Mutations in a nanobody designed against a DUF3870 domain-containing protein

The nanobody covers a surface made mainly of helices and loops on its target, a DUF3870 domain-containing protein from Bacillota. A small hydrophobic patch lies there among charged and polar side chains. All structures and outcomes are computed rather than measured, so each statement about binding is a prediction drawn from a modelled interface.

Target sequence: MGQHETIYIVGNAKAGQNNPITLNYGQFFIAFVVHRETGEILECGASVMLDVTNRFIRQLFVGKSMETSPFEVQKELEARYFGSSQKAILTAFKDAQRKFNLYKQGEKVDLQGI

Starting nanobody: ELQLVESGGGLVQAGGSLTVSCAASGDISSALLMGWSRQAPGKERELVAEIFSSGTINYADTVKGRFTISRDNAKNTLYLQMNSLKPEDTAMYYCAADLVTDDGEDEDHWGQGTQVTVSG

Here is the predicted structure of the unmutated complex.
């Protein structure tokens, strides 16, 4: 029952005017497909132009979960991802974690933003 | 503006116990996570423990089974109970809160730290 056991969460990173990977008025985001009970990340895709970048981001996250420490993700990004979106990736993940926590608590998840 | 103030540090004998506290000046109930990091002289800051808003807790391997993190949202306070202390636990202990707003802004907040010194 893979499909009804999963949920779709978009994690946003509000980019300032200085974020070179987004348009001047756009936002960076990562969409996650996660198991609704455990938060395991089964699929993800980021708002990036290059397929190689999106493949790396998928490799980074698939198999982790919404309960993975953001400090673990930060350390991996700092060691392996040498691009200007490094912080945006971390922020988008943290935003997805926040939304998963609200979902698990039965609270309203804000669907504004990206 | 959220401010974090640590307290409860001090000198303690090896094998002893100590609790450090982190008082927040603002509402922390919406924080994604709060946690403790530490920095010994000449070393990089390292994560000690963190607690998510969901209640999920992570510990560094070096402190598992000895340290306990908890938070009291009504008092806006985070705690770290440290048992079976070792000289290598000597460090400045920092409280941190990670607030990600519903529009995707990431705000990291840190306290000034409290010194824990383990003798023996």
């Amino acid at each position: 029952m893979g499909q009804h056991e999963t949920i779709y969460i978009v994690g946003n990173a509000k980019a300032g005017q200085n974020n070179p990977i987004t348009l001047n008025y756009g936002q960076f985001f990562i969409a996650f497909v996660v198991h609704r009970e455990t938060g395991e990340i089964l699929e993800c895709g980021a708002s990036v132009m290059l397929d190689v970048t999106n493949r790396f981001i998928r490799q980074l996250f698939v198999g982790k979960s919404m309960e993975t420490s953001p400090f673990e993700v930060q350390k991996e990004l700092e060691a392996r991802y040498f691009g200007s979106s490094q912080k945006a990736i971390l922020t988008a993940f943290k935003d997805a974690q926040r939304k998963f926590n609200l979902y698990k608590q039965g609270e309203k998840v804000d669907l504004q933003g990206i | 503006e959220l401010q974090l103030v640590e307290s409860g540090g001090g000198l303690v004998q090896a094998g002893g116990s100590l609790t450090v506290s982190c008082a927040a000046s603002g509402d922390i109930s919406s924080a994604l996570l709060m946690g403790w990091s530490r920095q010994a002289p000449g070393k990089e800051r390292e994560l000690v423990a963190e607690i998510f808003s969901s209640g999920t807790i992570n510990y560094a391997d070096t402190v598992k089974g000895r340290f306990t993190i908890s938070r009291d949202n009504a008092k806006n306070t985070l705690y770290l109970q440290m048992n079976s202390l070792k000289p290598e636990d000597t460090a400045m202990y920092y409280c941190a809160a990670d607030l990600v707003t519903d529009d995707g802004e990431d705000e990291d907040h840190w306290g000034q730290g409290t010194q824990v010194t383990v003798s023996g």

Numbering is sequential along each chain and follows no antibody scheme. Residues belong to the binder unless marked as the target's. At the start, Leu33, Leu47 and Phe52 cover the patch formed by target Pro70 and Phe71. CDR2 hydrogen-bonds to target Glu67, Ser69 and Asn101, while acidic side chains in CDR3 pair with target Lys14 and Lys94.

Variant 1. The thing to know about S54G is that it leaves the predicted interaction about the same. Ser54 in CDR2 rests against target Asn101, whereas glycine only grazes target Asn101 and Gln105. The serine side chain appears to contribute little here, and the starting design is kept.

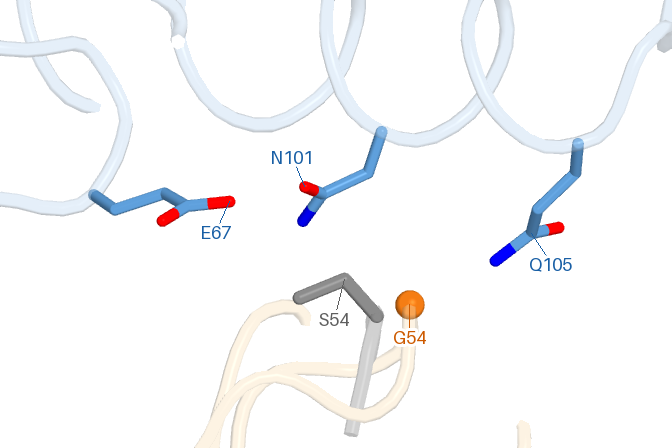
S54G is shown with the old residue in gray, the new one in orange, and target Glu67, Asn101 and Gln105 in blue. The close-ups each come from a single predicted structure, whose polar contacts are dashed; a bond that most other predictions lack is treated as absent in the text.

Variant 2. F52R, T56H, D103W and E105W, applied together, yield a looser predicted binder. Beforehand, Phe52 lies against target Pro70, Thr56 hydrogen-bonds to target Glu67, Glu105 pairs with target Lys14, and Asp103 makes only marginal contact. The variant cannot be placed reliably on the target, so its contacts offer no explanation, and it is discarded.

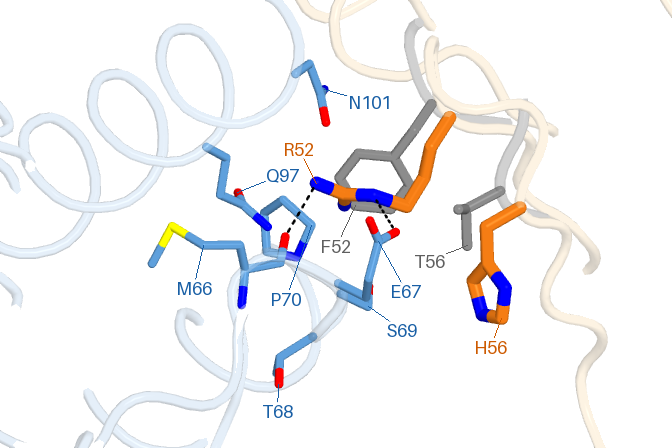
F52R and T56H are shown with target Glu67, Ser69, Pro70 and Asn101.

Variant 3. Introduced into CDR3, D102W gives a computed affinity that is essentially conserved. Asp102 sits against the like-charged target Asp110, while tryptophan lies on target Gln112 and Gly113. Trading a likely repulsion for a bulky contact brings no evident gain, and the mutation is not retained.

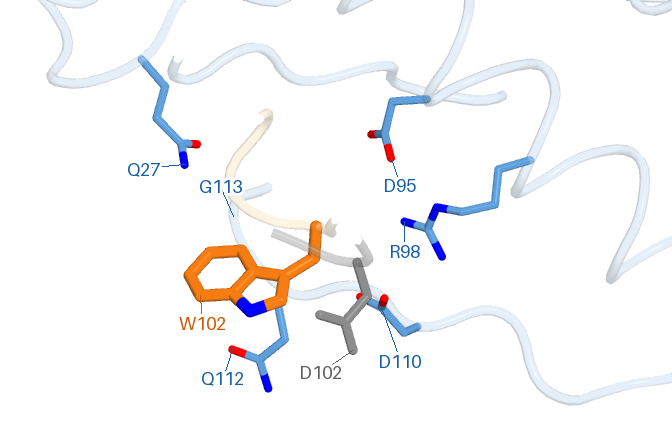
D102W is shown with target Arg98, Asp110, Gln112 and Gly113.

Variant 4. With T56S and D102S installed, the nanobody is expected to be a superior binder. Ser56 keeps the hydrogen bond to target Glu67 with less packing, and Ser102 removes the negative charge beside target Asp110 while scarcely touching the surface. Relief of repulsion may help, but D102W also removes that charge without benefit, and neither serine is tested alone. This variant becomes the best design so far.

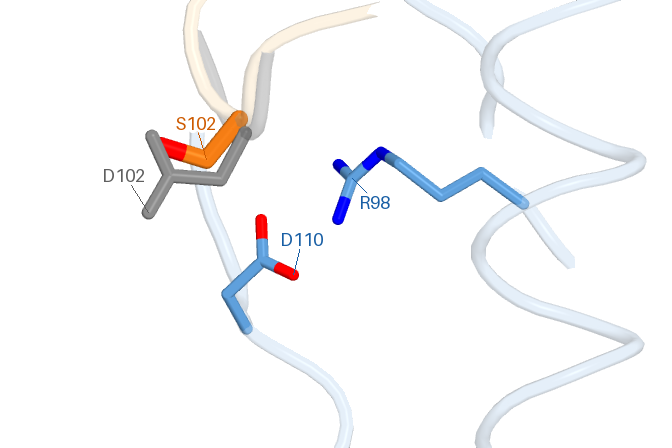
D102S is shown with target Arg98 and Asp110.

Variant 5. F52L weakens the predicted interaction with the target. The Phe52 ring in CDR2 rests on target Pro70, and the leucine variant has no dependable modelled placement. Aromatic faces often pack well against proline, which suggests that hydrophobicity alone is insufficient here. Phe52 stays.

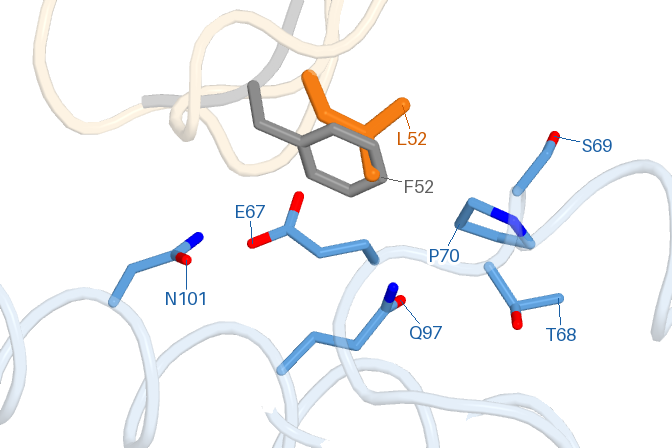
F52L is shown with target Glu67, Pro70 and Asn101.

Variant 6. A31K, S56T, S102D and D108N, applied to this binder, loosen its predicted binding. The restored Thr56 again packs against target Glu67, and the restored Asp102 now pairs with target Arg98. Lys31 makes no lasting contact, while Asn108 gives up a salt bridge to target Lys94. Leu32 and Ser54 also lose their packing on target Arg98 and Asn101, respectively. The new salt bridge apparently fails to offset the other changes, and the set is dropped.

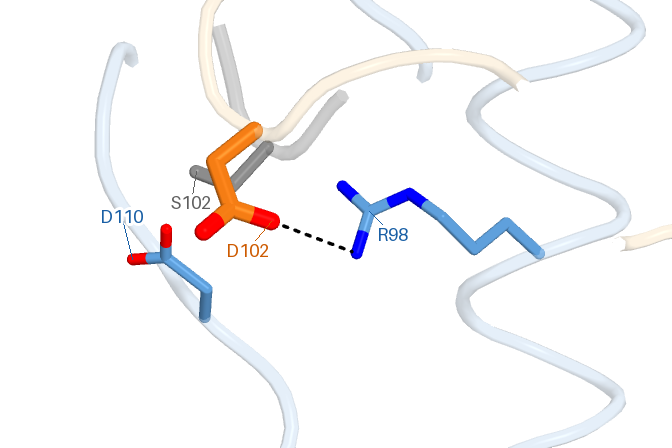
S102D is shown with target Arg98 and Asp110.

Variant 7. Introduced into CDR2, E50Q gives a predicted affinity that is severely compromised. Glu50 touches target Ser69 and hydrogen-bonds to it, but with glutamine no reliable complex emerges. The two side chains are nearly the same shape, so the charged carboxylate, a strong acceptor for a serine hydroxyl, probably matters. Glu50 is kept.

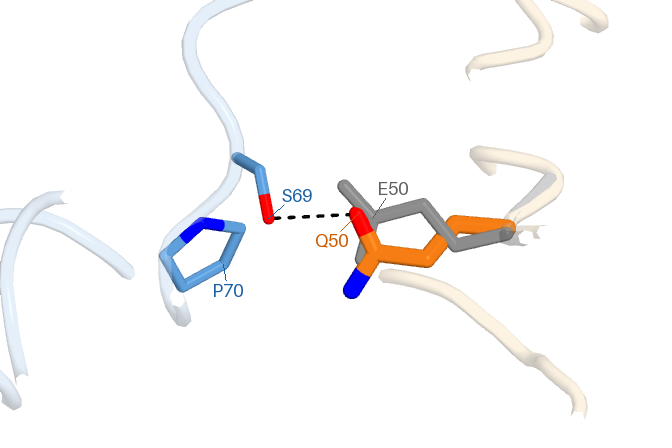
E50Q is shown with target Ser69 and Pro70.

Variant 8. With S30K, A31H, M34V and D108N installed, the nanobody is predicted to bind better. The three CDR1 positions have no persistent target contact before or after. In CDR3, Asn108 loses the salt bridge to target Lys94, while Val100 gains a backbone hydrogen bond with target Arg98. An indirect effect on loop shape is plausible, though no single mutation can be credited. All four are carried into the best design so far.

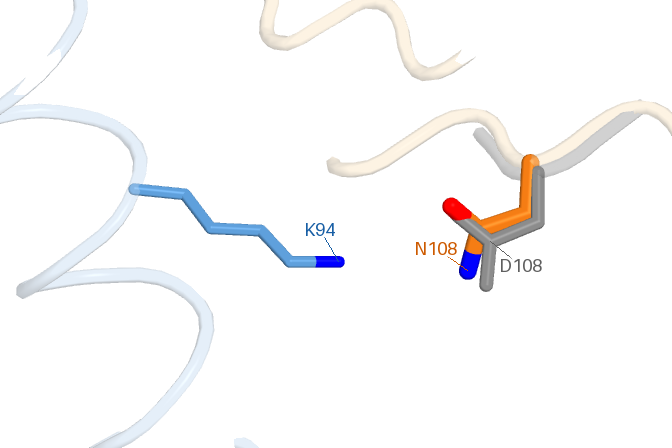
D108N is shown with target Lys94.

Variant 9. The combination of F52L, S53R, S56W and N58F greatly weakens the modelled interaction. It replaces the ring lying on target Glu67 and Pro70, along with small CDR2 residues that hydrogen-bond to target Glu67, Asn101 and Gln105. No trustworthy arrangement is found for the variant, which is discarded. Crowding and lost hydrogen bonds may add to the cost already seen for F52L.

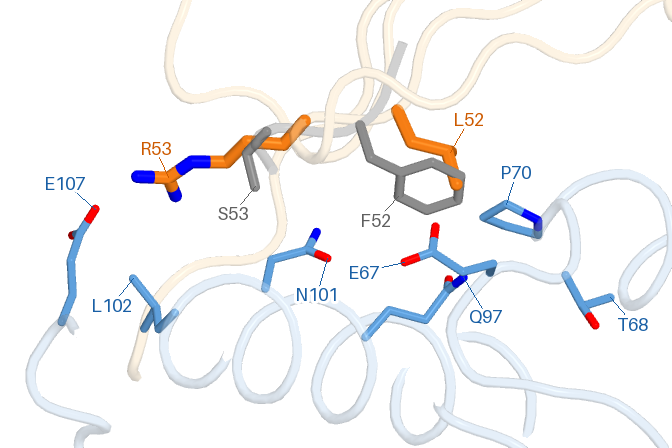
F52L and S53R are shown with target Glu67, Pro70 and Asn101.

Variant 10. F52W and S56F, applied to CDR2, yield a far looser predicted binder. Phe52 and Ser56 both contact target Glu67, so enlarging both may overfill that space, and phenylalanine cannot replace the serine's hydrogen bond. The variant's placement is too uncertain to confirm this, and neither mutation is kept.

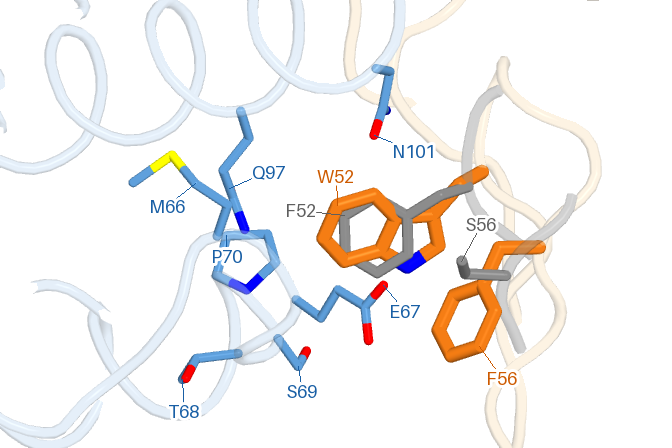
F52W and S56F are shown with target Glu67, Ser69 and Pro70.

Variant 11. Introduced together, S54T, N58L, T101R and E105R reduce the computed affinity. Thr54 still meets target Asn101, and position 101 of the binder remains peripheral. Leu58, however, loses the hydrogen bond to the backbone of target Glu67, and Arg105 loses the salt bridge to target Lys14, as a charge reversal would suggest. The hydrogen bonds of Ser56 and Val100 also disappear. These polar losses probably share responsibility, and the variant is dropped.

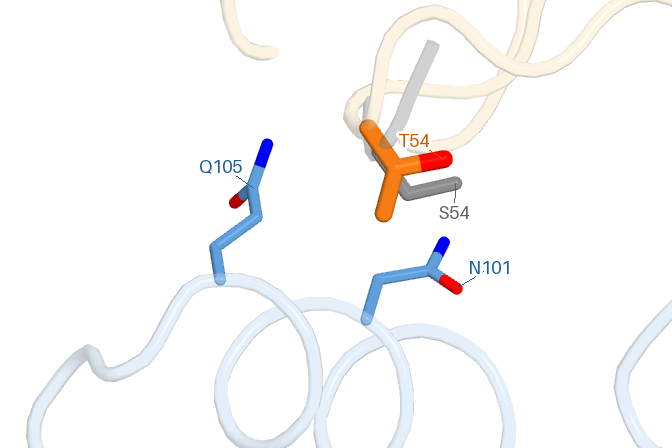
S54T is shown with target Asn101 and Gln105.

Variant 12. With S102M installed, the nanobody is expected to be a roughly equivalent binder. Methionine reaches target Asp110, which serine only brushes, but the backbone hydrogen bond between Val100 and target Arg98 is lost. The two effects may cancel, and Ser102 remains.

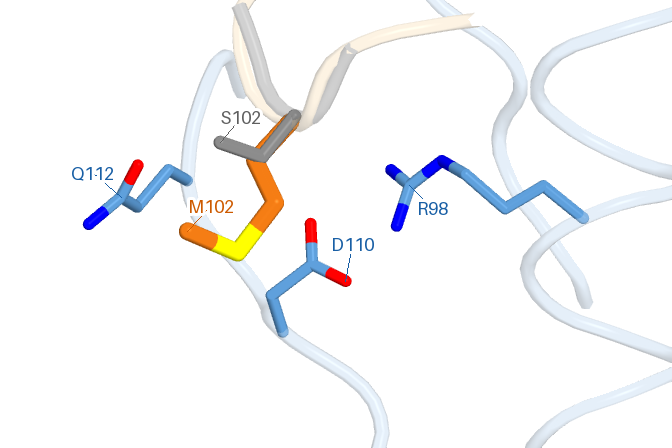
S102M is shown with target Arg98, Asp110 and Gln112.

Variant 13. The main point about L33V, S53A, S54Y and S56R is that together they weaken the predicted interaction. Tyr54 hydrogen-bonds to target Glu67, Arg56 forms a salt bridge with it, and Val100 and Trp110 gain packing. Against this, the shorter Val33 withdraws from target Pro70, Ala53 loses the hydrogen bonds to target Asn101 and Gln105, and Gly104 loses a backbone bond with target Lys14. The losses seem to outweigh the gains, and the set is not retained.

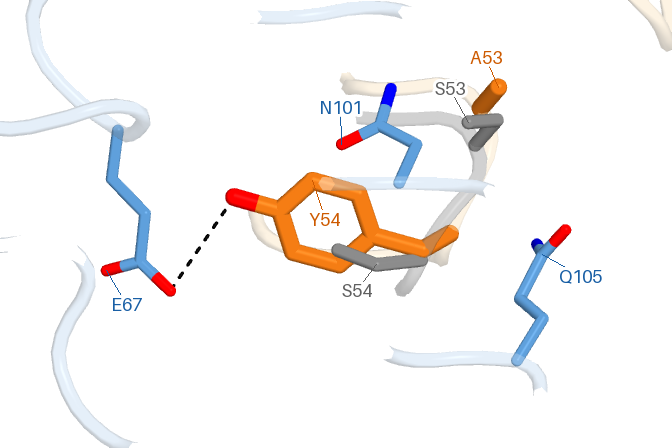
S54Y and S53A are shown with target Glu67, Asn101 and Gln105.

Variant 14. N58H, applied to this binder, yields looser predicted binding. Histidine preserves the hydrogen bond to the backbone of target Glu67, yet Ser53 loses its backbone bond with target Gln105, and Ser54 no longer rests on target Asn101. The larger ring may shift CDR2 at its neighbours' expense. Asn58 stays.

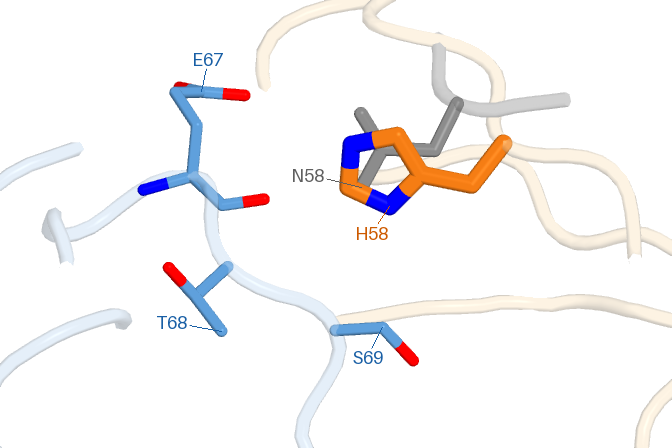
N58H is shown with target Glu67, Thr68 and Ser69.

Variant 15. Introduced at the same position, N58M gives a sharply lower computed affinity. Methionine lacks the amide with which asparagine can bond to the backbone of target Glu67, and the variant finds no well-defined binding position. Taken with N58H, this suggests a need for both polarity and compactness. The mutation is discarded.

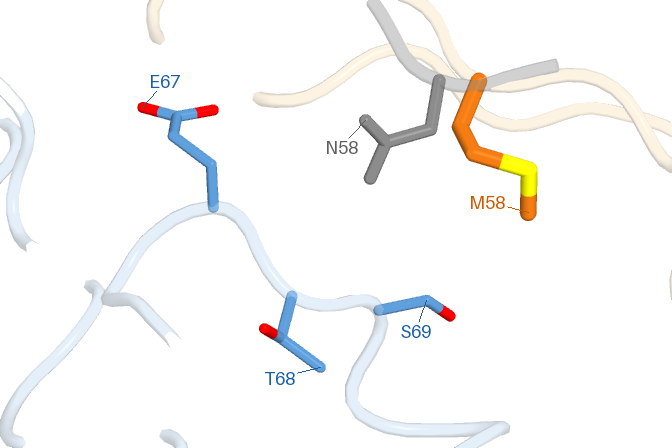
N58M is shown with target Glu67, Thr68 and Ser69.

Variant 16. With D98L installed, the nanobody is predicted to be a superior binder. Asp98 in CDR3 forms a salt bridge with target Lys94, whereas leucine only skims target Pro70, Phe71 and Lys94. Elsewhere, Leu33 gains contact with target Phe71, Phe52 reaches target Asn101, and Ser53 gains a hydrogen bond to target Gln105, while Leu32 and Leu47 lose packing. Removing a charge beside the hydrophobic patch may lower the cost of shedding water and let the interface resettle. This becomes the best design so far.

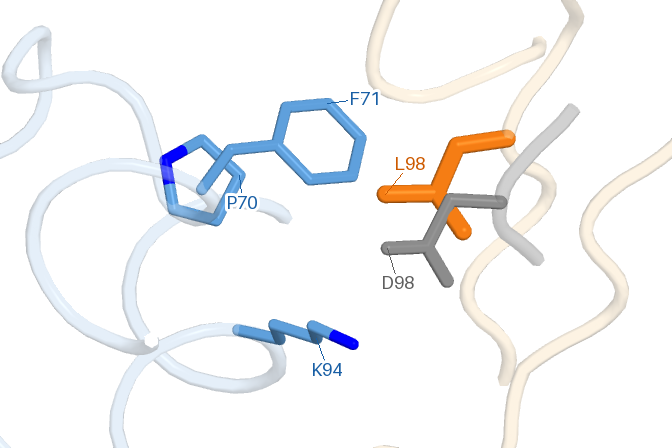
D98L is shown with target Pro70, Phe71 and Lys94.

Variant 17. The thing to know about E50S is that it greatly weakens the predicted interaction. Serine appears too short to reach target Ser69, losing both the hydrogen bond and the packing of Glu50. Leu33 also leaves target Pro70, and Phe52 and Ser54 lose contacts with target Asn101. A new hydrogen bond from Ser54 to target Glu67 does not compensate, and Glu50 is kept.

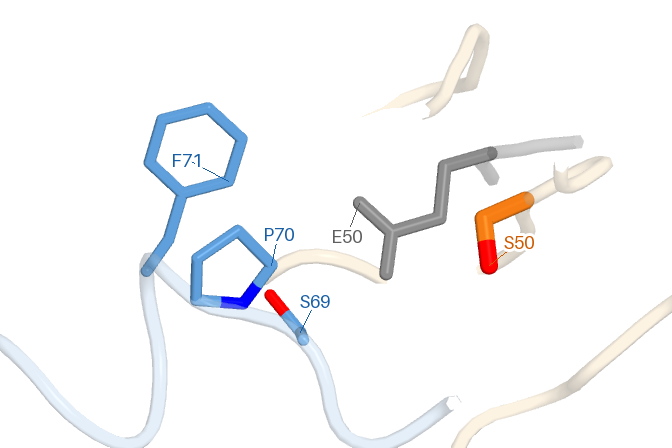
E50S is shown with target Ser69, Pro70 and Phe71.

Variant 18. S53G and V100T, applied together, yield a much looser binder in the prediction. Glycine removes the hydroxyl that bonds to target Asn101 and Gln105, while threonine adds one where Val100 lies against target Lys94 and Arg98. Either could be costly, but they are not tested separately and the complex cannot be modelled with confidence. Both are dropped.

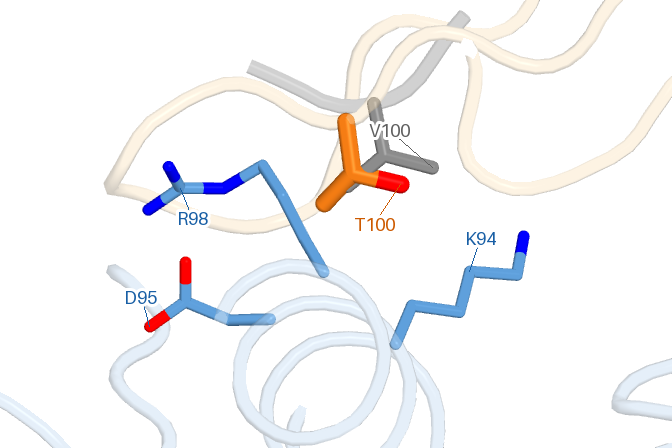
V100T is shown with target Lys94, Asp95 and Arg98.

The best design overall is variant 16, which carries S30K, A31H, M34V, T56S, D98L, D102S and D108N. It is predicted to bind far better than the starting nanobody, with moderate confidence in its modelled interface.

Final sequence: ELQLVESGGGLVQAGGSLTVSCAASGDISKHLLVGWSRQAPGKERELVAEIFSSGSINYADTVKGRFTISRDNAKNTLYLQMNSLKPEDTAMYYCAALLVTSDGEDENHWGQGTQVTVSG

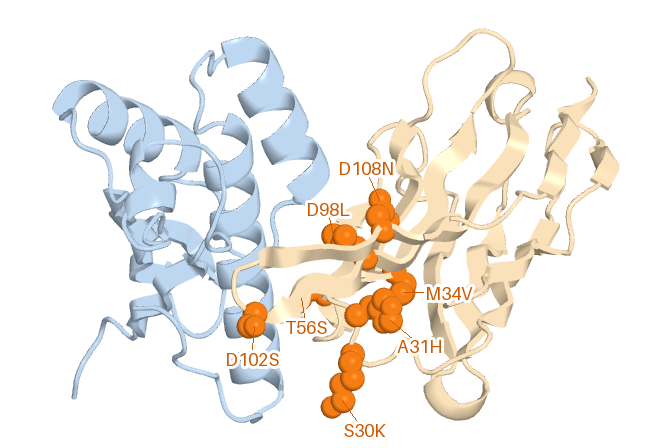
The final complex is shown with the target in pale blue, the binder in pale orange and the side chains that differ from the start as orange spheres.

Against this target, the predictions favor a closely fitted CDR2. The clearest preferences, each supported by single mutations, are glutamate at position 50 facing target Ser69, phenylalanine at 52 near target Glu67 and Asn101, and asparagine at 58 bonding to the backbone of target Glu67. Serines at 53, 54 and 56 complete the hydrogen bonds to target Glu67, Asn101 and Gln105, although glycine is tolerated at 54 in the starting design. Leu33 covers target Pro70 and Phe71, and Val100 lies against target Lys94 and Arg98. Support for Leu33, Ser53, Ser56 and Val100 is less direct, because they are changed only in combinations.

In CDR3, the predictions favor fewer acidic residues, with leucine at 98 and, as parts of combined changes, neutral residues at 102 and 108. Asp106 retains a salt bridge to target Lys94, and backbone hydrogen bonds link the loop to target Asp95 and Arg98. The changes to avoid are neutralizing or shortening Glu50, replacing Phe52 or Asn58, and loading CDR2 with bulky side chains. Extra salt bridges or packing do not by themselves improve predicted binding, particularly when existing hydrogen bonds are lost in exchange.